# Designing a minibinder against a Chloroflexia oxidoreductase

The target is a nitroreductase family deazaflavin-dependent oxidoreductase from a Chloroflexia bacterium, possibly a single domain of it.

Target sequence: MTTMETPPFDPGTQLGYLETIGRVSGQPRLTEIWFGYENNAIYILSGGGLGKDWVRNFQKTPQVRFRVGESWVSGTARVVDDPVLEARIRRVVAGKYYHFNPDGEEPLPNSWSKTATPVAIDLD

Starting binder, a helical design of 88 residues: SEREERRRLLKELEQYAQDLEDSGAISFSEEEVEAIISIAEKLMKIFGDRHQAVYNLALEALNAVKAGDVAQFKFSVKILRPLVKRFL

Backbone model:
């Protein structure tokens, strides 16, 4: 598999900032959020599922921006329904923040991350 | 104010986790279940869309207490602590 070039940000950074366009207001909205990075994509989990405003916003306007540190990138956000990618997103994000090997044991049997809605931002 | 309420709720949640740790409890009392659910749901509402990372960990705590999983609850509060320091 061809590895994408190194992103202009540190993927280990704790918090990212997702900018979506408000589906009603038309104004930019900023969400402080956990994220993972792999294959030129930002991975995100929505604990509140499809009902969260930032999810509903990008379903209307999929072109979004994402900030890590001082670096902004842009891309196309989507709810992931491919089971293979979904499973990968869950393990990459949960593994990063709960400090477990994405390929190892799952230490939290009732974690929100197992039922959260998976989202990918395919970076431009 | 909302700022004072979120600070109080975060401190209460931390206190429950600390008390469970100090006692070595492996299960929640009924009073703890009721209180922690209320705190977690309020934190999820307060942090909402702006602070999704904090929302996720409040949800983690909620899931843990509903499942009776003291270890998962304490872990969720441990991970939450650095994310909320600026709100205390």
């Amino acid at each position: 598999m061809t590895t994408m070039e190194t992103p202009p940000f540190d993927p280990g950074t704790q918090l990212g900032y997702l900018e979506t366009i408000g589906r009603v207001s038309g104004q930019p909205r900023l969400t402080e959020i956990w994220f993972g990075y792999e294959n030129n994509a930002i991975y995100i989990l929505s604990g509140g599922g499809l009902g969260k405003d930032w999810v509903r916003n990008f379903q209307k306007t999929p072109q979004v921006r994402f900030r890590v540190g001082e670096s902004w990138v842009s891309g196309t956000a989507r709810v992931v329904d491919d089971p293979v990618l979904e499973a990968r997103i869950r393990r990459v994000v949960a593994g990063k923040y709960y400090h477990f090997n994405p390929d190892g044991e799952e230490p939290l049997p009732n974690s929100w991350s197992k039922t959260a809605t998976p989202v990918a931002i395919d970076l431009d | 104010s909302e700022r004072e309420e979120r600070r109080r709720l975060l401190k209460e949640l931390e206190q429950y986790a600390q008390d469970l740790e100090d006692s070595g409890a492996i299960s929640f009392s009924e009073e703890e279940v009721e209180a922690i659910i209320s705190i977690a749901e309020k934190l999820m509402k307060i942090f909402g869309d702006r602070h999704q990372a904090v929302y996720n960990l409040a949800l983690e705590a909620l899931n843990a207490v509903k499942a009776g999983d003291v270890a998962q609850f304490k872990f969720s509060v441990k991970i939450l602590r650095p994310l909320v320091k600026r709100f205390l």

The target's site includes a strand from Leu30 to Ile33, neighbouring Trp34, the stretch from Leu45 to Trp54, and a region around Tyr98 and Trp112.

We infer each change's effect from a model, so structures and outcomes alike are computed rather than measured. Each round makes swaps in the parent, the best binder so far.

## Round 1: D49G, R50N

This pair is expected to reduce affinity. Binder Asp49 forms a salt bridge with target Lys52 and hydrogen-bonds to the backbone of target Asp53 and Trp54; glycine can do neither. Binder Asn50 keeps the backbone bond to target Glu32, so I suspect the missing carboxylate.

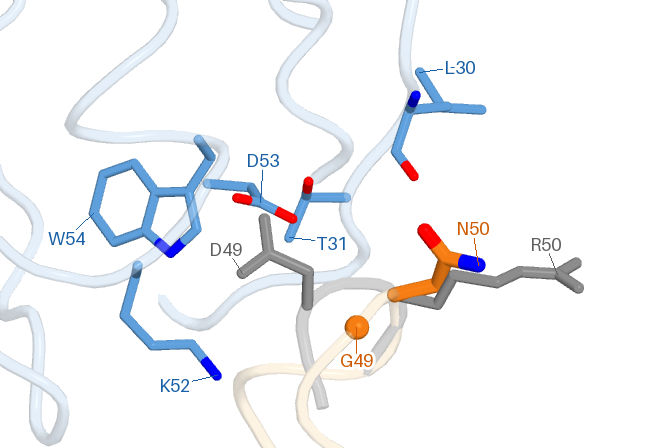
D49G and R50N near target Thr31, Lys52, Asp53 and Trp54, with old side chains gray, new ones orange and target residues blue. Only one of the repeated predictions is pictured each time, with dashes for its possible hydrogen bonds; a bond that most other predictions lack is treated as absent in the text.

## Round 2: E31S

Predicted affinity is essentially unchanged by E31S. Neither glutamate nor serine makes lasting contact with the target from this spot in the binder's second helix, and the parent stays.

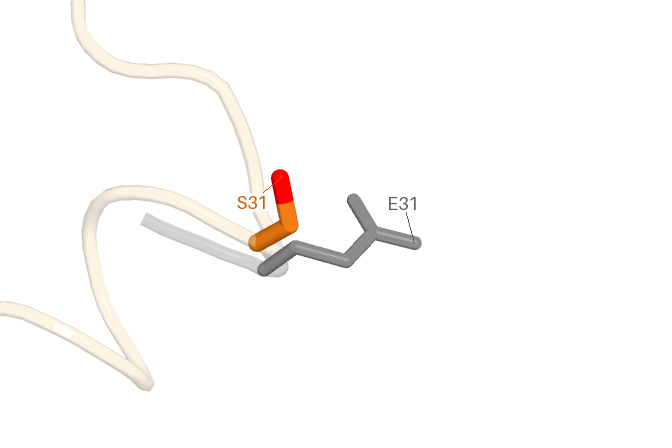
E31S, with no target residue near enough to draw.

## Round 3: D49A, L57V, I79A

Together these swaps give a poorer predicted binder. Binder Ala49 gives up the aspartate's polar bonds, and Ala79 no longer reaches target Trp34 and Tyr98. Binder Val57 still meets Trp34, making the two alanines the likelier causes.

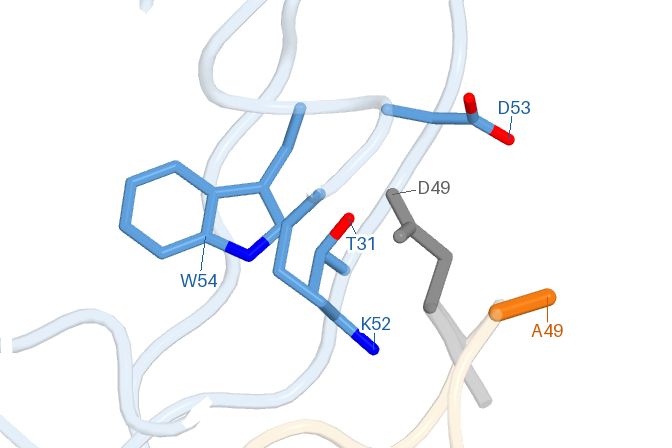
D49A beside target Thr31, Lys52, Asp53 and Trp54.

## Round 4: A53Q

A53Q is expected to enhance affinity, and the variant becomes the parent. Early in the binder's third helix, glutamine loses alanine's backbone bond to target Glu32 but reaches target Trp112 as well as Trp34. Binder Asn56 also gains a bond to the backbone of target Gly47. These gains apparently outweigh contacts lost by binder Leu59 and Glu60.

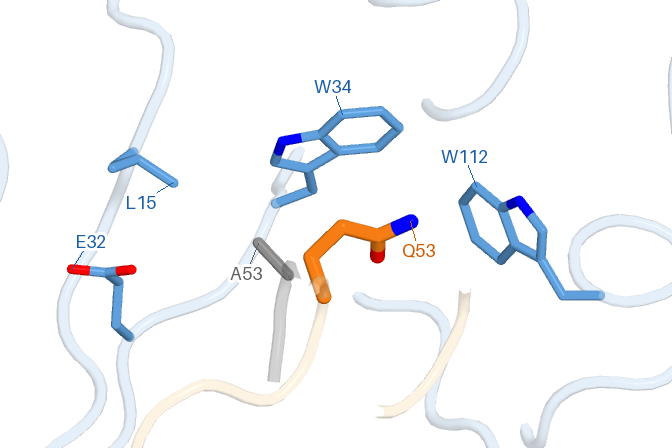
A53Q among target Leu15, Glu32, Trp34 and Trp112.

## Round 5: G48S, Q52W

These swaps are expected to hurt badly, and the model finds no reliable placement for the binder. In the parent, binder Gln52 fits against target Ile33 while hydrogen-bonding to target Gly47 and Trp54. Tryptophan may be too bulky there, though serine could also strain the binder loop at Gly48.

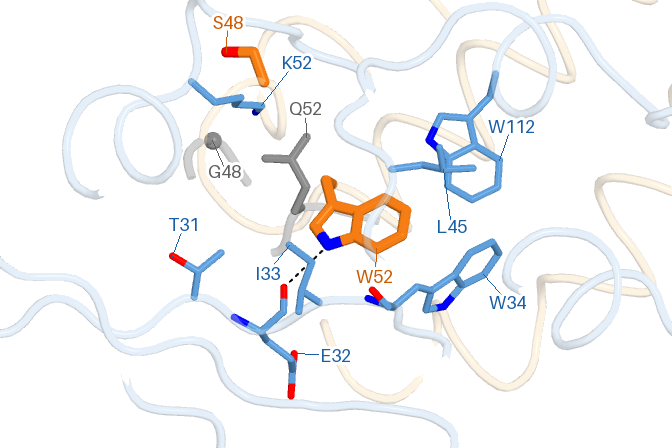
Q52W and G48S near target Glu32, Ile33, Trp34 and Lys52.

## Round 6: H51N, R86Y

The result is a much poorer predicted binder, with no dependable docking. Both original residues meet target Glu32, binder His51 by packing and binder Arg86 through a salt bridge. Tyrosine cannot supply that charge, but either swap could be responsible.

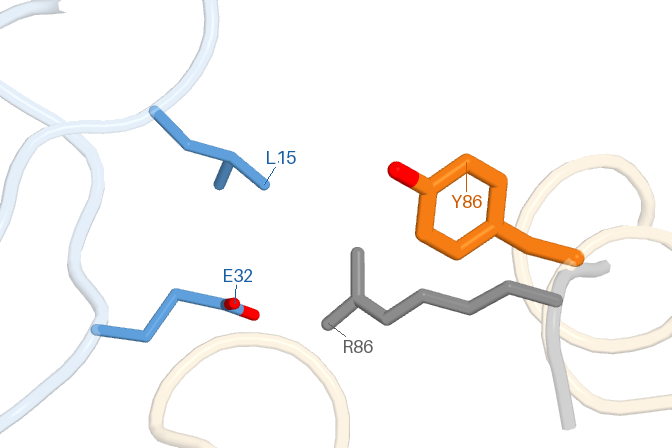
R86Y laid onto the parent's pose, near target Leu15 and Glu32.

## Round 7: N56D, N63L

This pair is expected to help and is carried forward. Binder Asp56 keeps asparagine's bond to the backbone of target Gly47 and adds one to target Trp112, whose indole NH suits a carboxylate. Binder Leu63 only grazes target Ser111, so the aspartate is the more evident explanation, though it is not tested alone.

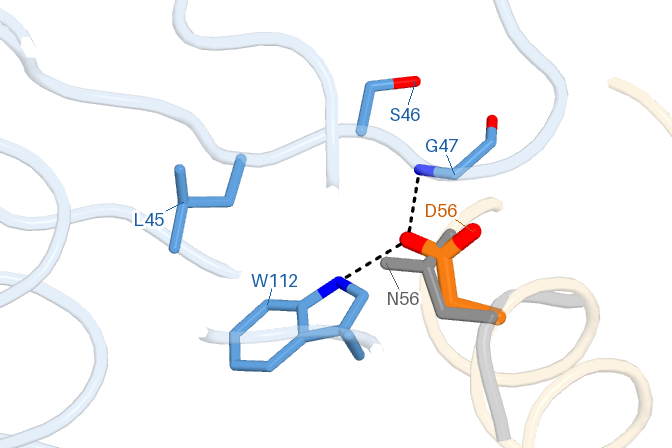
N56D beside target Leu45, Ser46, Gly47 and Trp112.

## Round 8: Y55L

Y55L is expected to reduce affinity, so tyrosine stays. The binder's ring lies against target Gly48 and Lys52, whereas leucine just brushes them. A flat ring probably covers the exposed backbone of a glycine loop better than a shorter, branched side chain.

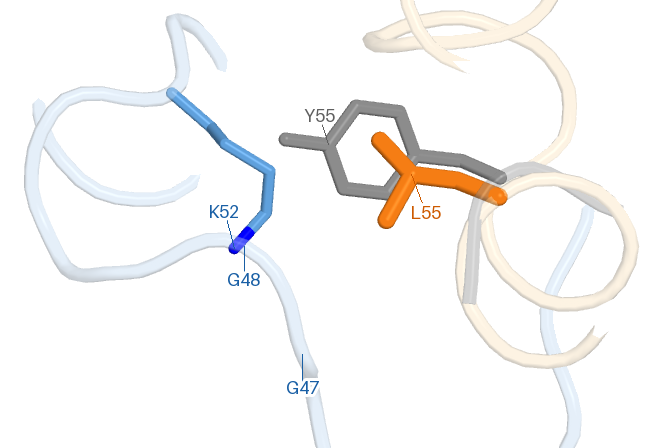
Y55L next to target Gly47, Gly48 and Lys52.

## Round 9: R50Q, D56Y, Q72N

Predicted affinity falls sharply with this trio, and the binding mode becomes uncertain. Binder Arg50 binds through its backbone and Gln72 hardly meets the target. I therefore suspect Tyr56, which puts a large ring where the binder's aspartate bridges target Gly47 and Trp112.

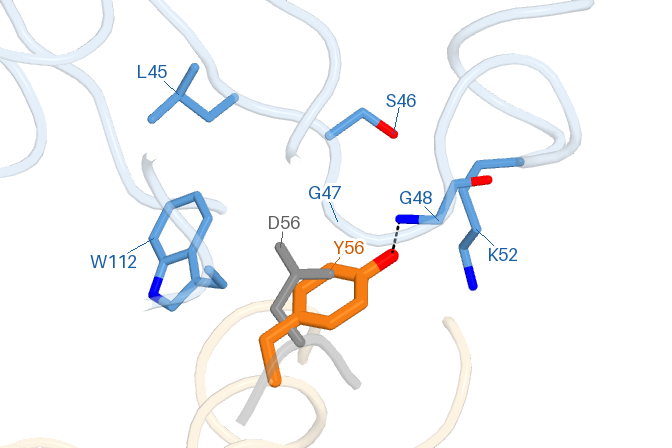
D56Y near target Ser46, Gly47, Gly48 and Trp112.

## Round 10: Q72F

Q72F is expected to make little difference, and the parent is retained. From the binder's fourth helix, glutamine skims target Pro109 and Asn110, and phenylalanine skims only Pro109. The ring seems to find nowhere to bury itself.

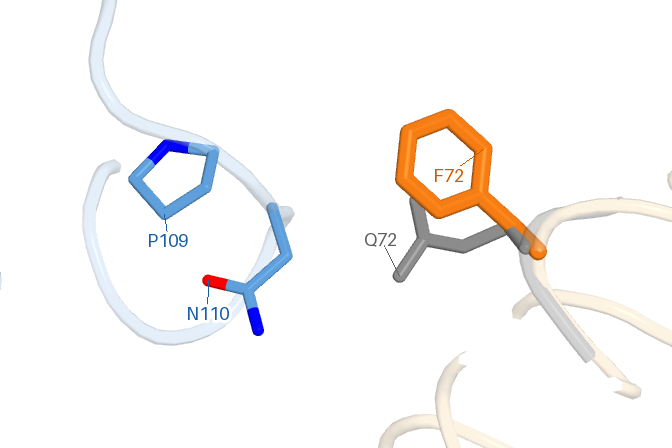
Q72F near target Pro109 and Asn110.

## Round 11: Q52N, I79R, R86I

A far poorer predicted binder emerges, without a convincing pose. Binder Asn52 may be too short for glutamine's hydrogen bonds, Arg79 brings charge to a hydrophobic contact with target Trp34 and Tyr98, and Ile86 cannot pair with target Glu32. Any of these could contribute.

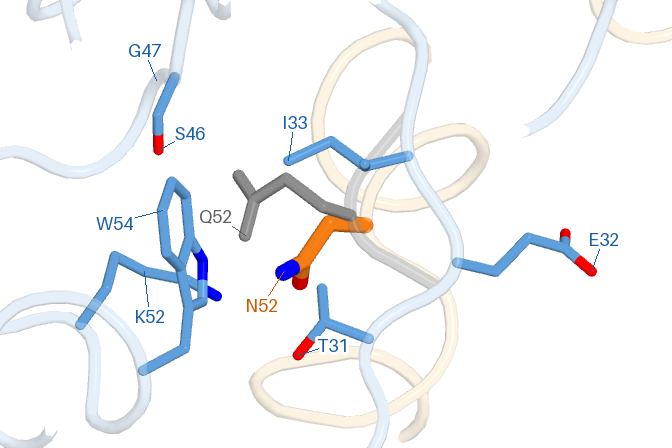
Q52N laid onto the parent's pose, near target Ile33, Ser46, Gly47 and Trp54.

## Round 12: D49E, E60R

The pair is expected to reduce affinity greatly, leaving no trustworthy complex. Binder Glu49 keeps its charge but may overshoot aspartate's partners. Binder Glu60 hydrogen-bonds to the backbone of target Ser111 and Trp112, presumably as an acceptor, a role arginine's side chain cannot fill.

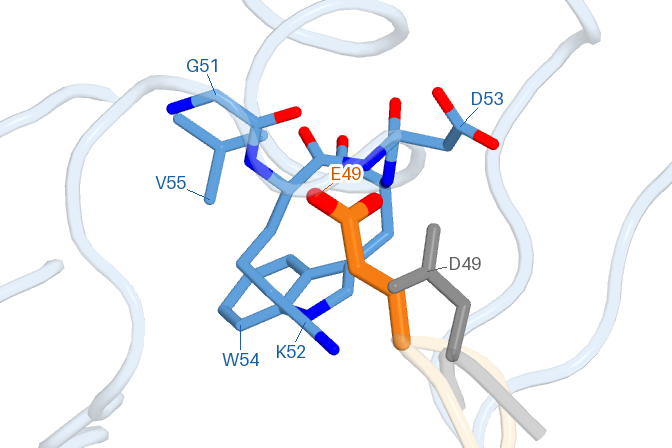
D49E laid onto the parent's pose, beside target Lys52, Asp53 and Trp54.

## Round 13: D49L, E60Q, I79L

These swaps are expected to hurt severely, and the binder docks differently. Binder Leu49 makes no lasting contact, Gln60 rests on target Tyr98, and Leu79 moves to target Gln14 and Tyr97. Removing both carboxylates plausibly releases the original pose.

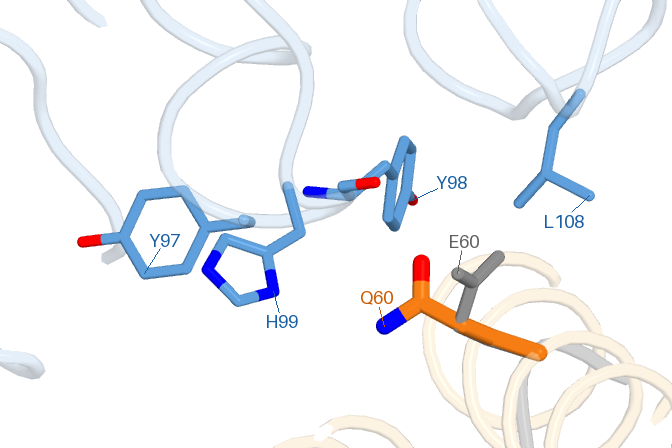
E60Q near target Tyr97, Tyr98, His99 and Leu108, with the old binder laid onto the new pose.

## Round 14: H51Y, Q53A, L57P

This combination is a better predicted binder and becomes the parent. Binder Ala53 returns, restoring its backbone bond to target Glu32 and nestling against target Ile33 and Trp34. Binder Pro57 presses on Trp34, which leucine had only grazed in the parent, and Tyr51 lies against Glu32 as histidine did. Since glutamine beat alanine earlier, the preference at binder position 53 may depend on its neighbours; no swap earns the credit alone.

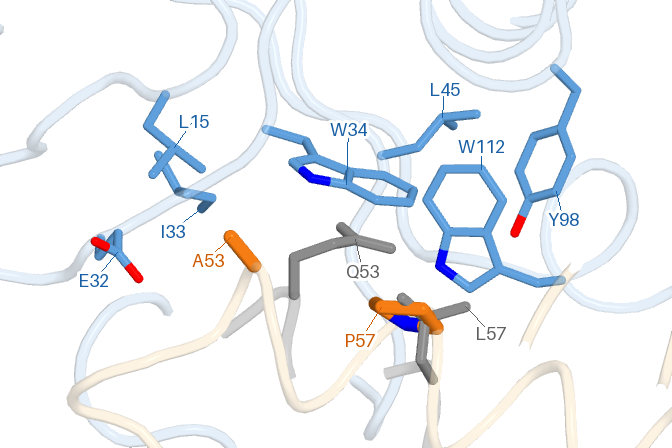
Q53A and L57P near target Glu32, Ile33, Trp34 and Trp112.

## Round 15: D49L

On its own, D49L is expected to reduce affinity drastically, and the model cannot place the binder with confidence. Leucine is close to aspartate in size but cannot pair with target Lys52 or hydrogen-bond to the backbone of target Asp53. This is the cleanest evidence that the binder needs polar chemistry here.

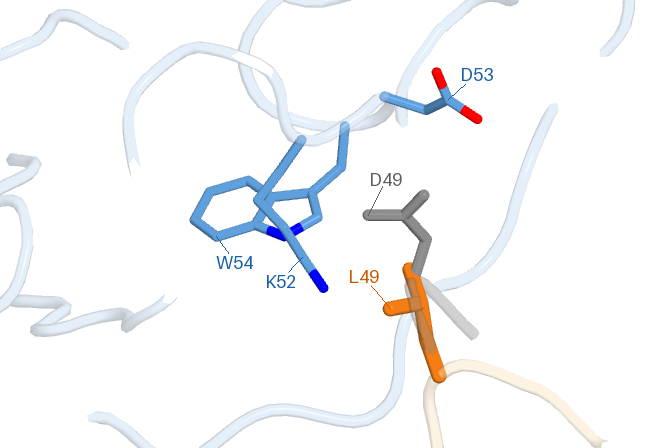
D49L laid onto the parent's pose, beside target Lys52, Asp53 and Trp54.

## Round 16: A53M, E60N, F75G

Here the predicted binder is much poorer. Binder Met53 preserves alanine's contacts and adds target Leu15. However, the shorter Asn60 loses the backbone bond to target Ser111, and Gly75 removes a ring from target Tyr98 while probably weakening the binder's fourth helix.

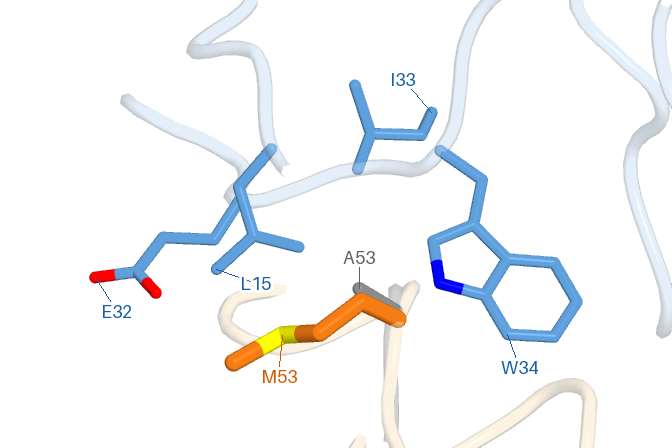
A53M among target Leu15, Glu32, Ile33 and Trp34.

## Round 17: Q52I, E60Q

Both swaps together are expected to hurt greatly. Binder Ile52 still fits against target Ile33 and Trp54 but forfeits glutamine's side-chain hydrogen bonds. Binder Gln60 leaves the backbone of target Ser111 and Trp112 for Tyr98, and binder Asp56 loses its bond to Trp112. Packing alone seems a poor substitute.

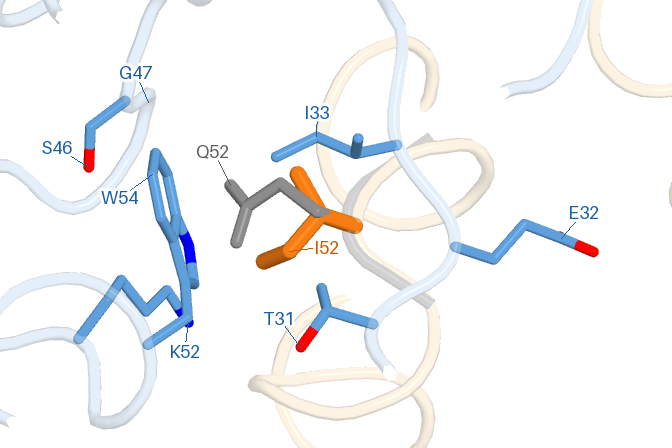
Q52I near target Ile33, Ser46, Gly47, Lys52 and Trp54.

## Round 18: P57Y, Q72N, R86L

A large drop in predicted affinity follows these swaps. Binder Tyr57 still contacts target Trp34, but Asn72 loses glutamine's bond to target Asn110, and Leu86 abandons the salt bridge to target Glu32. Binder Glu60 also loses its bond to target Ser111, so the damage may be shared.

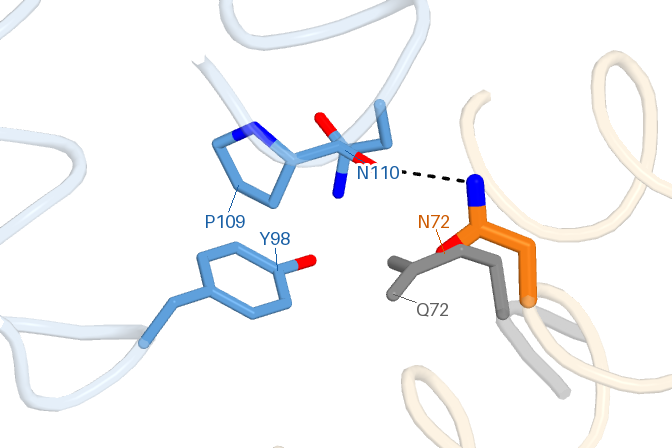
Q72N near target Tyr98, Pro109 and Asn110.

## Round 19: R50K, A53R, L83M

This set is expected to reduce affinity, and the parent stands. Binder Lys50 keeps the backbone bond to target Glu32. Binder Arg53 gains a salt bridge to Glu32 but leaves target Trp34, while Met83 shifts from target Leu15 to Trp34. Binder Leu63 and Gln72 also lose contacts, and these mixed changes do not clearly explain the result.

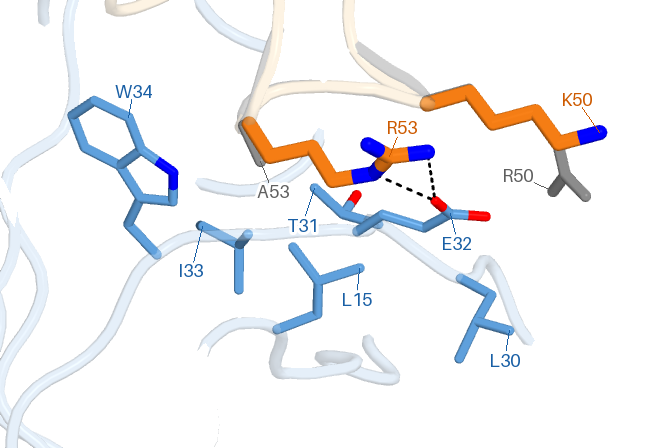
A53R and R50K near target Leu15, Thr31, Glu32 and Trp34.

## What the target asks of a binder

The best design comes from round 14. It differs from the start by H51Y, N56D, L57P and N63L and is a far better predicted binder, with a confidently modelled interface.

Final sequence: SEREERRRLLKELEQYAQDLEDSGAISFSEEEVEAIISIAEKLMKIFGDRYQAVYDPALEALLAVKAGDVAQFKFSVKILRPLVKRFL

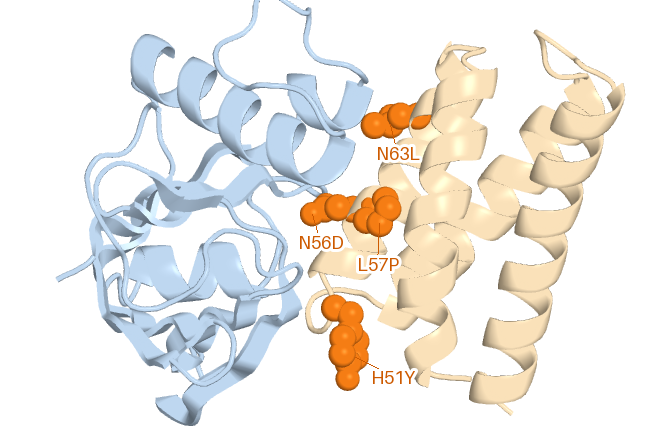
The final complex, with the target pale blue, the binder pale orange and side chains changed from the start as orange spheres.

The predictions favor a binder whose backbone at positions 50, 52 and 53 hydrogen-bonds to target Glu32, surrounded by well-placed polar side chains. Binder Asp49, facing target Lys52, has the strongest support. Binder Gln52 bonds into the target's Ser46 to Trp54 stretch, Asp56 links target Gly47 and Trp112, Glu60 holds the backbone of target Ser111 and Trp112, and Arg86 pairs with target Glu32. These four were only changed alongside other positions, so their individual weight is less certain.

For packing, the model favors binder Tyr55 over the target's glycine loop. The best design also sets compact Ala53 and Pro57 against target Trp34, and hydrophobic Phe75 and Ile79 against target Tyr98.

The predictions argue against trading the polar anchors for hydrophobic groups, altering their length or charge, or stripping side chains from the aromatic patch. An added salt bridge or an extra ring at the rim is no guarantee of better predicted affinity.